# Variants of an antibody Fv against a Eubacteriales excisionase

The target was an excisionase from Eubacteriales. The modelled site covered helical surfaces with neighbouring loops and strands, and it presented several arginines among small alanines and acidic side chains.

Target sequence: MSSKVEKLDVPIWQRYTMTIDEAAAYFHIGRARLRALVSEDPYAPYILMVGNRVQIKRKLFEEYLDSANAV

Starting Fv: VH: QVQLVQSGAEVKKPGSSVKVSCKASGGSITNYLISWVRQAPGQGLEYLGWILPFSGTAKYNEKFKGRVTITADKSTSTAYMELSSLRSEDTAVYYCAREEDSVYDESILDYWGQGTMVTVSS VL: DVVMTQSPLSLPVTLGQPASISCRSSQSILESDGISDLYWFQQRPGQSPRRLIYKASNLDSGVPDRFSGSGSGTDFTLKISRVEAEDVGVYYCMQDYSLLYTFGQGTKLEIK

Backbone model:
Amino acid sequence: MSSKVEKLDVPIWQRYTMTIDEAAAYFHIGRARLRALVSEDPYAPYILMVGNRVQIKRKLFEEYLDSANAV
Amino acid sequence: QVQLVQSGAEVKKPGSSVKVSCKASGGSITNYLISWVRQAPGQGLEYLGWILPFSGTAKYNEKFKGRVTITADKSTSTAYMELSSLRSEDTAVYYCAREEDSVYDESILDYWGQGTMVTVSS
Amino acid sequence: DVVMTQSPLSLPVTLGQPASISCRSSQSILESDGISDLYWFQQRPGQSPRRLIYKASNLDSGVPDRFSGSGSGTDFTLKISRVEAEDVGVYYCMQDYSLLYTFGQGTKLEIK
């Protein structure tokens, strides 16, 4: 049970960044819409590119949604 | 349940453009992401890009940047792929395929259109 | 770009024998939930591609259970336990890890 003693196990709701799939599950927004949002505004503050992988900064995307009426 | 029906075969001269249609029947296109993939004779599958018809947002393979345009018309439930400045190397079958815009990812490219042969010859 | 590399590119198999197709990604496509973003497609002669397997190991509805997928991270395998005549065609792996999908080169399965 302890084979991952040194690996940090951060729950998704406490992570700073999320994958598109994780964000879809967490925010209850379709993954295709999230991919479209990233493509529409690749400089949006909630986007982090890690090599080829798009990640969503959870707290900044929460703030984006707080001010949005539709996505 | 939603079927994808593509336009018929095209024969084009080099330097011209082609526009292939992909019509959703049995339902609306607006809850899908539509992908375009091509296959040159005897070759493998090559991904061109996608569109989300709800917003009109499209993303393209950099190899085709500047020559490919993907659009959608929500009122007719039809997606389009246009390729300009055609070359003989663009001779291929062009497919559309779908993915539901869903929190769950089980529908990625789970249904494909019948394909549209585009032949570029002088 | 995430490059997908298949081997072999041509696979002659005797009817009733097993077949195994390898796919390797240029970088890990494993998500944080332990699931890999890997898909397998079959293209029979003259037909559109058909999805067989999603998320590395999940068999699509209507696909015979002689097909199975395995692997994680960078190395993936499609297996057919007993090849039948209807299995002739080209098999492709694909990743959905990046914003654009990429396919392997394809493996042509033939009956010898």

All structures and outcomes here were computed, and none was measured. Numbering runs sequentially along each chain, and binder residues are marked heavy or light. Each variant was built on the best design so far, the incumbent, and compared with it.

## The heavy chain around target residues 24 to 40

With tyrosine in place of heavy Asp101, predicted affinity fell sharply. This CDR-H3 aspartate had lain against target Gly30 and Ala32, hydrogen-bonded to the backbone of Ala32 and Arg33, and formed a salt bridge with Arg33. The variant could not be placed reliably. A small carboxylate suits the exposed backbone amides at the start of a helix, and a bulky ring probably could not substitute.

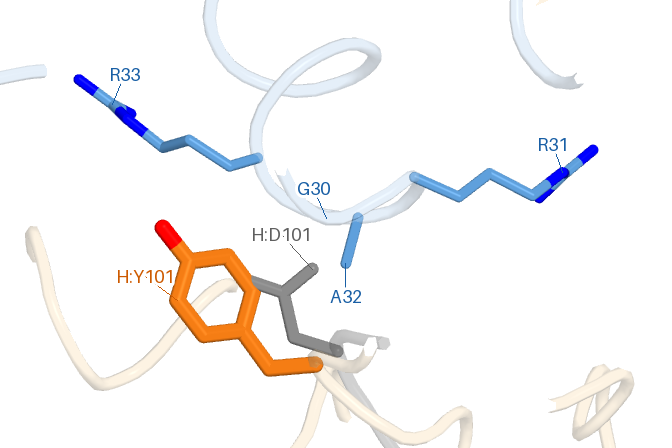
Tyrosine (new, orange) in place of heavy Asp101 (old, gray), with target Gly30 to Arg33 in blue. The close-ups each come from a single predicted structure, whose polar contacts are dashed; the text goes by what most predictions agree on, which may be fewer bonds.

For asparagine in place of heavy Thr57 and tryptophan in place of heavy Val103, the predicted effect on binding was neutral. Asn57 gave up threonine's hydrogen bond to target Glu40 but made one to the backbone of Ala36. Trp103 kept valine's contacts with target Ala24, His28 and Ile29, losing Ala25. The exchanges seemed to balance, and neither mutation was kept.

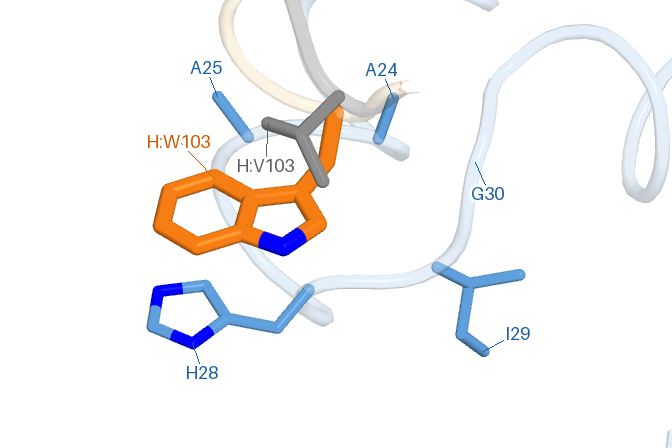
Tryptophan in place of heavy Val103, near target Ala24, Ala25, His28 and Ile29.

According to the prediction, glutamine in place of heavy Leu52 with tyrosine in place of heavy Asp101 made the binder far worse at holding the target. Leucine had covered target Ala32, Arg33 and Ala36, beside the aspartate's backbone bonds, and no dependable pose remained. Tyr101 had already done comparable harm alone, so this said little about glutamine.

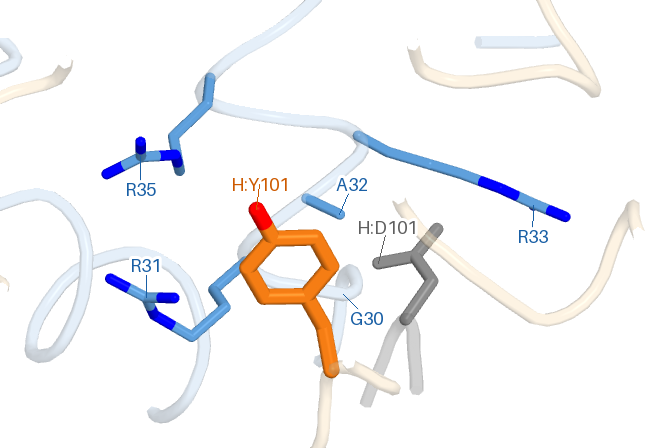
Tyrosine in place of heavy Asp101, laid onto the earlier design's pose, with target Gly30 to Arg33 and Arg35.

With tyrosine in place of heavy Leu33 and leucine in place of heavy Thr57, modelled affinity dropped steeply. Leu33 had rested on target Ala32, while Thr57 had touched target Ala36 and hydrogen-bonded to Glu40. The new complex was too uncertain to read. Crowding by the ring or loss of the threonine hydroxyl could have contributed, but the two could not be separated.

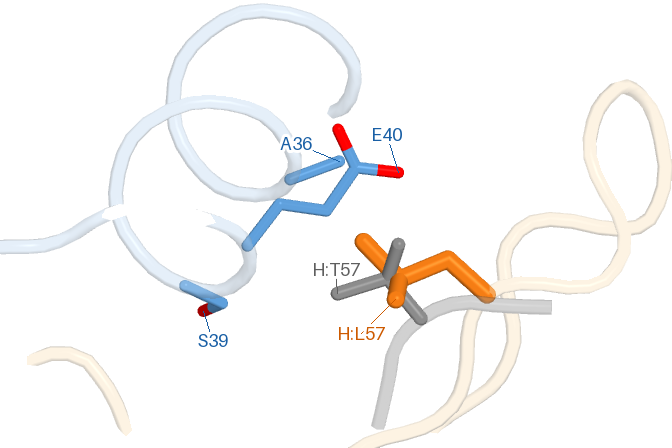
Leucine in place of heavy Thr57, near target Ala36, Ser39 and Glu40.

## Both chains around target Arg31 and Arg35

When threonine was put in place of light Ser32 and lysine in place of light Asp96, predicted affinity held. Thr32 lost serine's hydrogen bonds to target Arg15 and Glu22. Lys96 traded a salt bridge with target Arg31 for one with Asp21, while remaining near the arginine's like charge. Heavy Glu99 switched from target Arg31 to Arg35. The charges apparently found alternative partners, and the incumbent stayed.

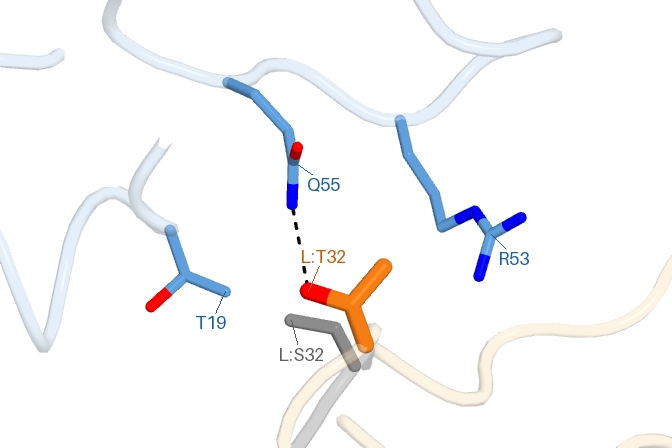
Threonine in place of light Ser32, with the old binder laid onto the new pose near target Thr19, Arg53 and Gln55.

For glutamate in place of heavy Trp50 and glutamine in place of heavy Asp101, the computed verdict on binding was strongly unfavorable. The indole had spanned target Arg35, Ala36 and Ser39, and the aspartate had met the start of the same helix. No credible pose emerged. Losing either the broad ring or the short carboxylate might have been enough.

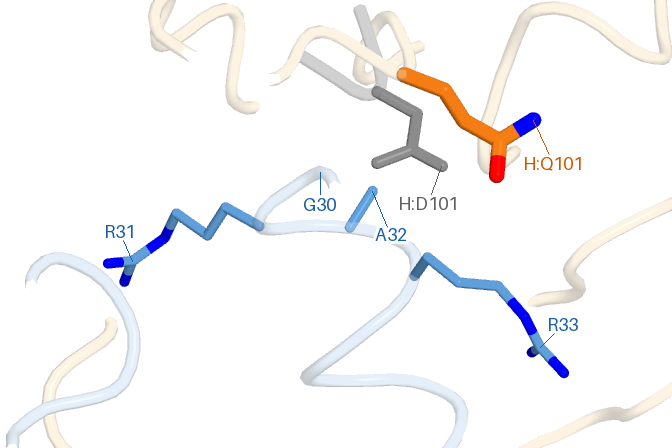
Glutamine in place of heavy Asp101, with target Gly30 to Arg33.

Arginine in place of light Leu99 was predicted to make the binder no better or worse at holding the target. This CDR-L3 leucine had touched target Arg35 and Val54, with a backbone hydrogen bond to Arg35. Arginine kept Val54 and reached target Met49 but left Arg35, which gained a salt bridge with heavy Glu99. That may have compensated, and leucine was retained.

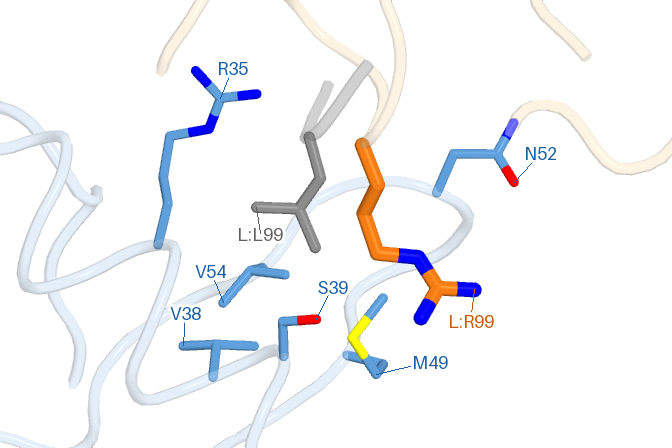
Arginine in place of light Leu99, near target Arg35, Met49 and Val54.

With methionine in place of heavy Leu33 and proline in place of heavy Ser55, modelled affinity was preserved. Methionine, similarly hydrophobic, met target Ala32 as leucine had. Proline lost serine's hydrogen bond to target Glu40, perhaps offset by a new one from the heavy Phe54 backbone to target Arg33. The starting design remained the incumbent.

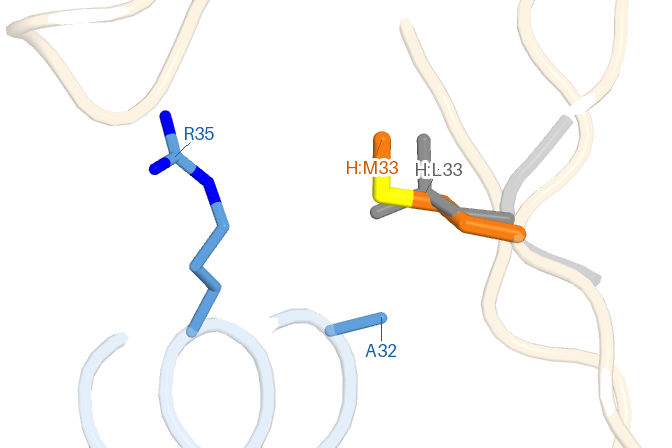
Methionine in place of heavy Leu33, beside target Ala32 and Arg35.

When glutamate was put in place of heavy Leu33 and tyrosine in place of heavy Leu52, predicted affinity rose. Glu33 exchanged a nonpolar contact with target Ala32 for a salt bridge with Arg35. Tyr52 covered target Ala32, Arg33 and Ala36, as leucine had. Elsewhere, heavy Ile108 settled against target Arg31, and light Val2 against target Asn52. The salt bridge was a plausible cause, though neither mutation was tested alone. Both passed into the new incumbent.

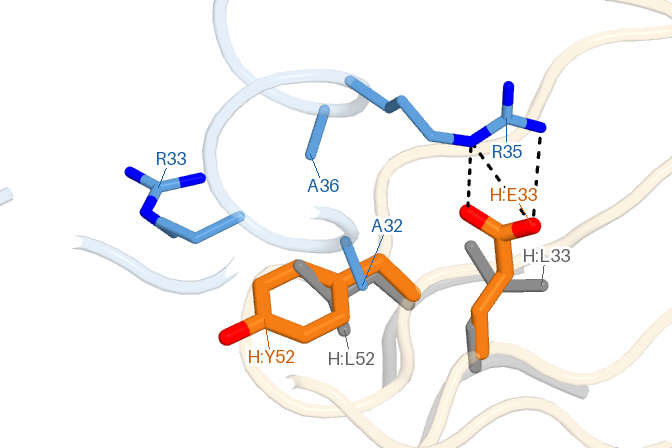
Glutamate in place of heavy Leu33 and tyrosine in place of heavy Leu52, with target Ala32, Arg33, Arg35 and Ala36.

## CDR-H3 and the surrounding loops

For alanine in place of heavy Ile108, the predicted effect on binding was strongly unfavorable. Isoleucine had leaned on target Arg31, whereas alanine made no lasting contact. A branched hydrophobic side chain here probably supported the arginine or the shape of CDR-H3 in a way a methyl group could not.

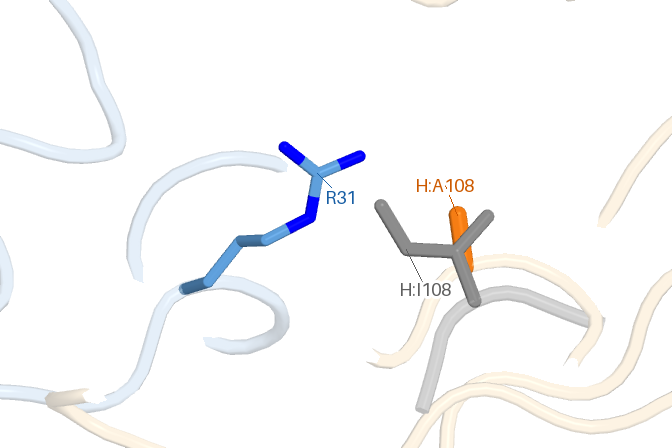
Alanine in place of heavy Ile108, with target Arg31.

According to the prediction, tryptophan in place of heavy Asp105 with glycine in place of light Glu31 made the binder worse at holding the target. Trp105 still touched target Asp21, now without the like charge. Gly31 lost glutamate's contact with target Thr19 and its salt bridge with Arg53, and light Tyr97 lost its hydrogen bond to that arginine. These losses may have outweighed new salt bridges from light Asp37 to target Arg53 and light Asp96 to target Arg35.

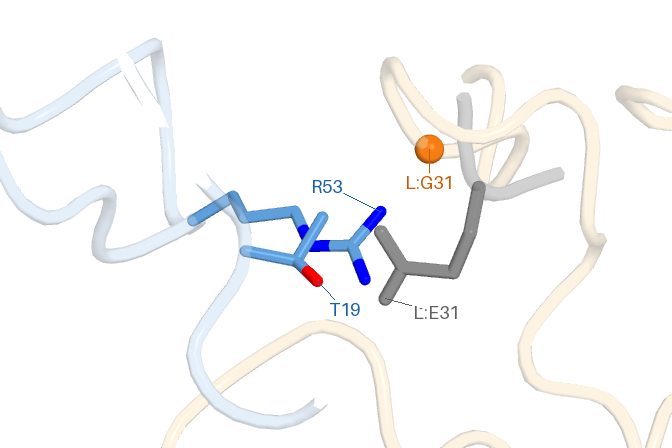
Glycine in place of light Glu31, with target Thr19 and Arg53.

With lysine in place of heavy Asp105 and valine in place of heavy Ile108, computed affinity was about unchanged. Lysine removed the like charge beside target Asp21 but found no steady partner. Valine only grazed target Arg31, which suggested that branched bulk at 108 mattered more than that contact, unless the lysine masked a loss. Neither was carried forward.

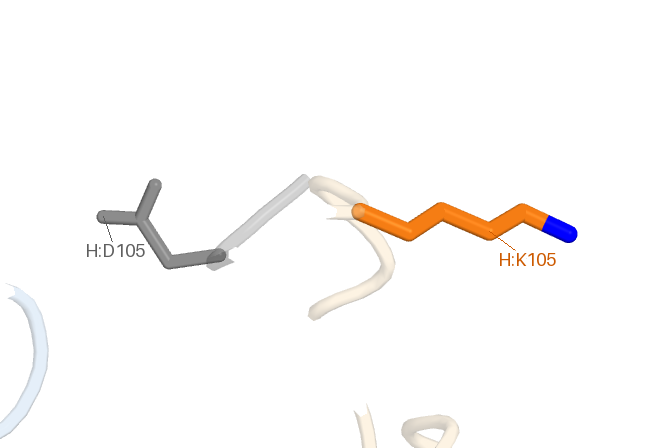
Lysine in place of heavy Asp105, with the old binder laid onto the new pose and no target residue near enough to draw.

When aspartate was put in place of heavy Glu33, predicted affinity fell sharply. Glutamate had paired with target Arg35, and the shorter acid gave no trustworthy pose. It may have fallen short of the arginine and left an unpaired charge in the interface, a cost that leucine and methionine would not have paid.

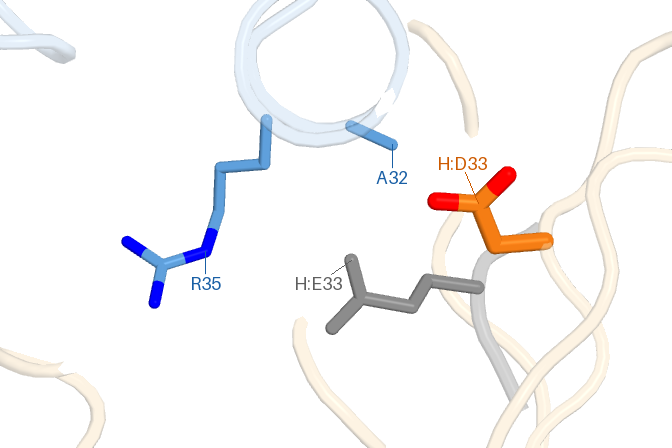
Aspartate in place of heavy Glu33, with target Ala32 and Arg35.

For phenylalanine in place of heavy Asp101, the modelled verdict on binding was strongly unfavorable. In this incumbent the aspartate hydrogen-bonded to the backbone of target Arg31, Ala32 and Arg33, without its earlier salt bridge. The variant again had no reliable placement, which pointed to the close fit against the backbone as the likely requirement.

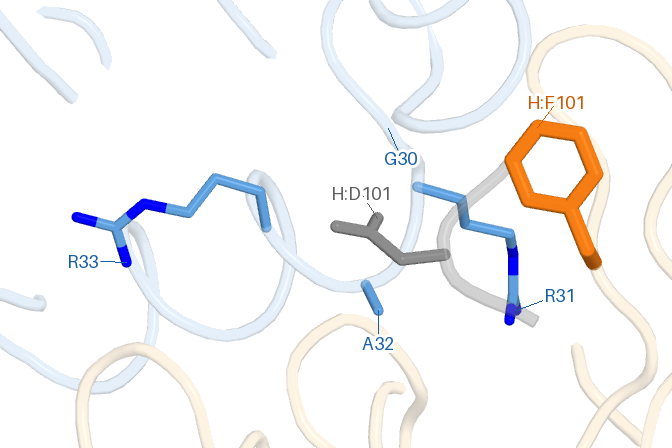
Phenylalanine in place of heavy Asp101, laid onto the earlier design's pose, with target Gly30 to Arg33.

## The light chain loops and CDR-H2

Valine in place of heavy Lys59 with threonine in place of light Ser32 was predicted to leave the hold on the target much the same. Both side chains at 59 merely brushed target Ser39. Thr32 hydrogen-bonded to target Glu22, which serine had only skimmed in this incumbent, while heavy Trp50 lost contact with target Ser39. Both positions seemed peripheral, and the incumbent stood.

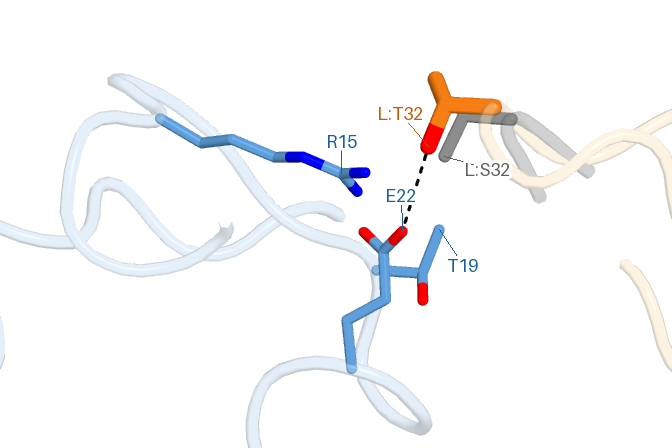
Threonine in place of light Ser32, near target Arg15, Thr19 and Glu22.

With isoleucine in place of light Tyr97, modelled affinity climbed. Isoleucine stayed against target Arg53 but lacked tyrosine's hydrogen bond to it. New hydrogen bonds joined the light Ile29 backbone to target Arg53, light Gln27 to the target Asn52 backbone, and light Glu31 to target Thr19. The smaller side chain may have let CDR-L1 sit closer. This variant became the incumbent.

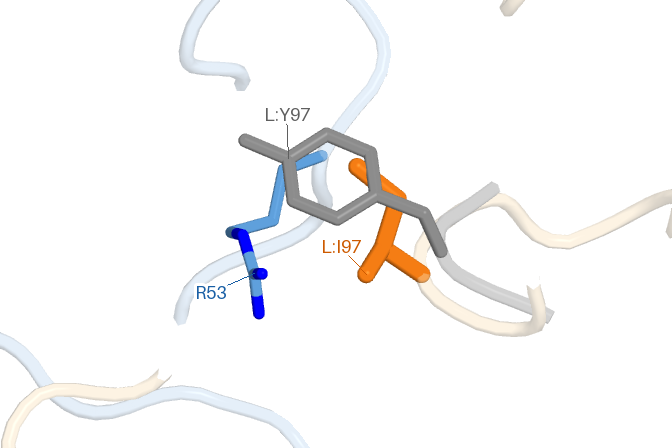
Isoleucine in place of light Tyr97, beside target Arg53.

When alanine was put in place of heavy Phe54 and leucine in place of light Ile29, predicted affinity rose. Alanine gave up the ring's contact with target Arg33. Leu29 kept the backbone hydrogen bond to target Arg53, and light Gln27 gained contact with target Gly51. These contacts did not clearly explain the gain or assign it to either mutation. Both were carried forward.

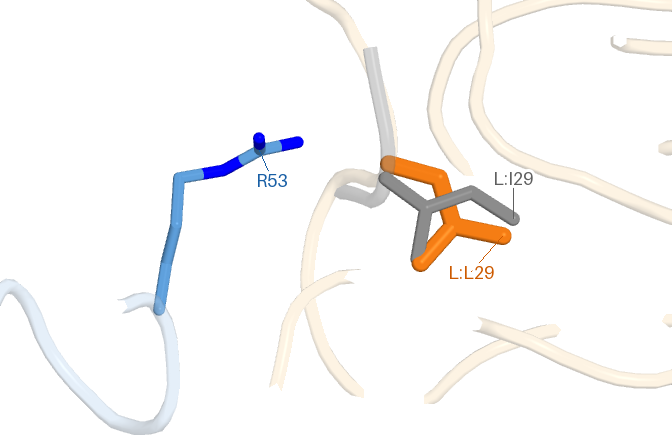
Leucine in place of light Ile29, beside target Arg53.

For glutamine in place of heavy Trp50 and glutamate in place of light Tyr101, the predicted effect on binding was strongly unfavorable. Both rings had lain against target Arg35, and the tyrosine had hydrogen-bonded to target Arg31. Gln50 scarcely reached Arg35 and lost target Ala36 and Ser39. Glu101 found no stable partner despite its complementary charge, and heavy Ile108 left target Arg31. Flexible polar side chains apparently could not replace the pair of rings.

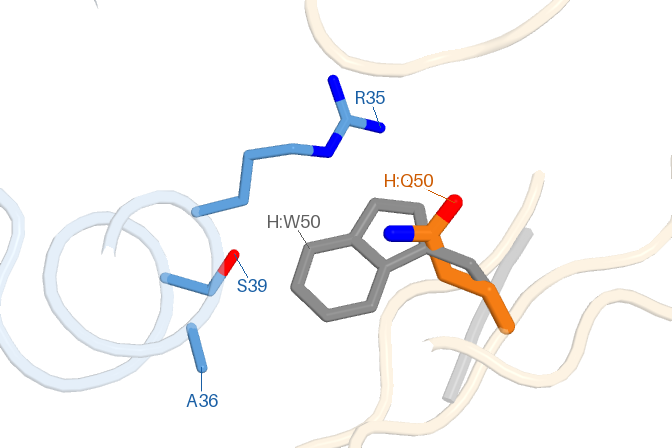
Glutamine in place of heavy Trp50, with target Arg35, Ala36 and Ser39.

## The interface as a whole

The best design carried heavy Glu33, Tyr52 and Ala54 with light Leu29 and Ile97. It was predicted to bind far better than the start, and its interface was modelled with confidence.

Final Fv: VH: QVQLVQSGAEVKKPGSSVKVSCKASGGSITNYEISWVRQAPGQGLEYLGWIYPASGTAKYNEKFKGRVTITADKSTSTAYMELSSLRSEDTAVYYCAREEDSVYDESILDYWGQGTMVTVSS VL: DVVMTQSPLSLPVTLGQPASISCRSSQSLLESDGISDLYWFQQRPGQSPRRLIYKASNLDSGVPDRFSGSGSGTDFTLKISRVEAEDVGVYYCMQDISLLYTFGQGTKLEIK

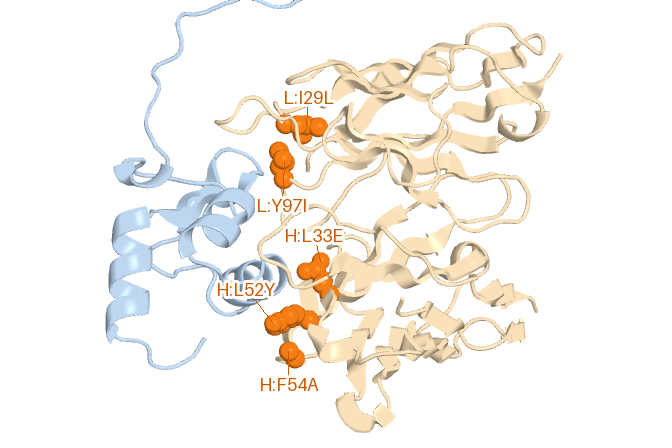
The final complex, with the target pale blue, the binder pale orange and side chains that differ from the start as orange spheres.

The predictions favored a binder built around the target helix beginning at Arg31. On the heavy chain, that meant aspartate at 101 against the helix backbone, glutamate at 33 reaching target Arg35 (introduced with tyrosine at 52), and a branched hydrophobic residue at 108. They also favored keeping the rings of heavy Trp50 and light Tyr101 against target Arg35. Near target Arg53, they preferred isoleucine to tyrosine at light 97, alongside backbone hydrogen bonds from CDR-L1 and probably the carboxylate of light Glu31.

The clearest things to avoid were aromatics at heavy 101, aspartate at heavy 33 and alanine at heavy 108. Heavy 55, 59 and 103 and light 32, 96 and 99 tolerated the mutations tried, without predicted gain. Acidic side chains appeared to suit this arginine-rich site only where their length and position brought them to a partner.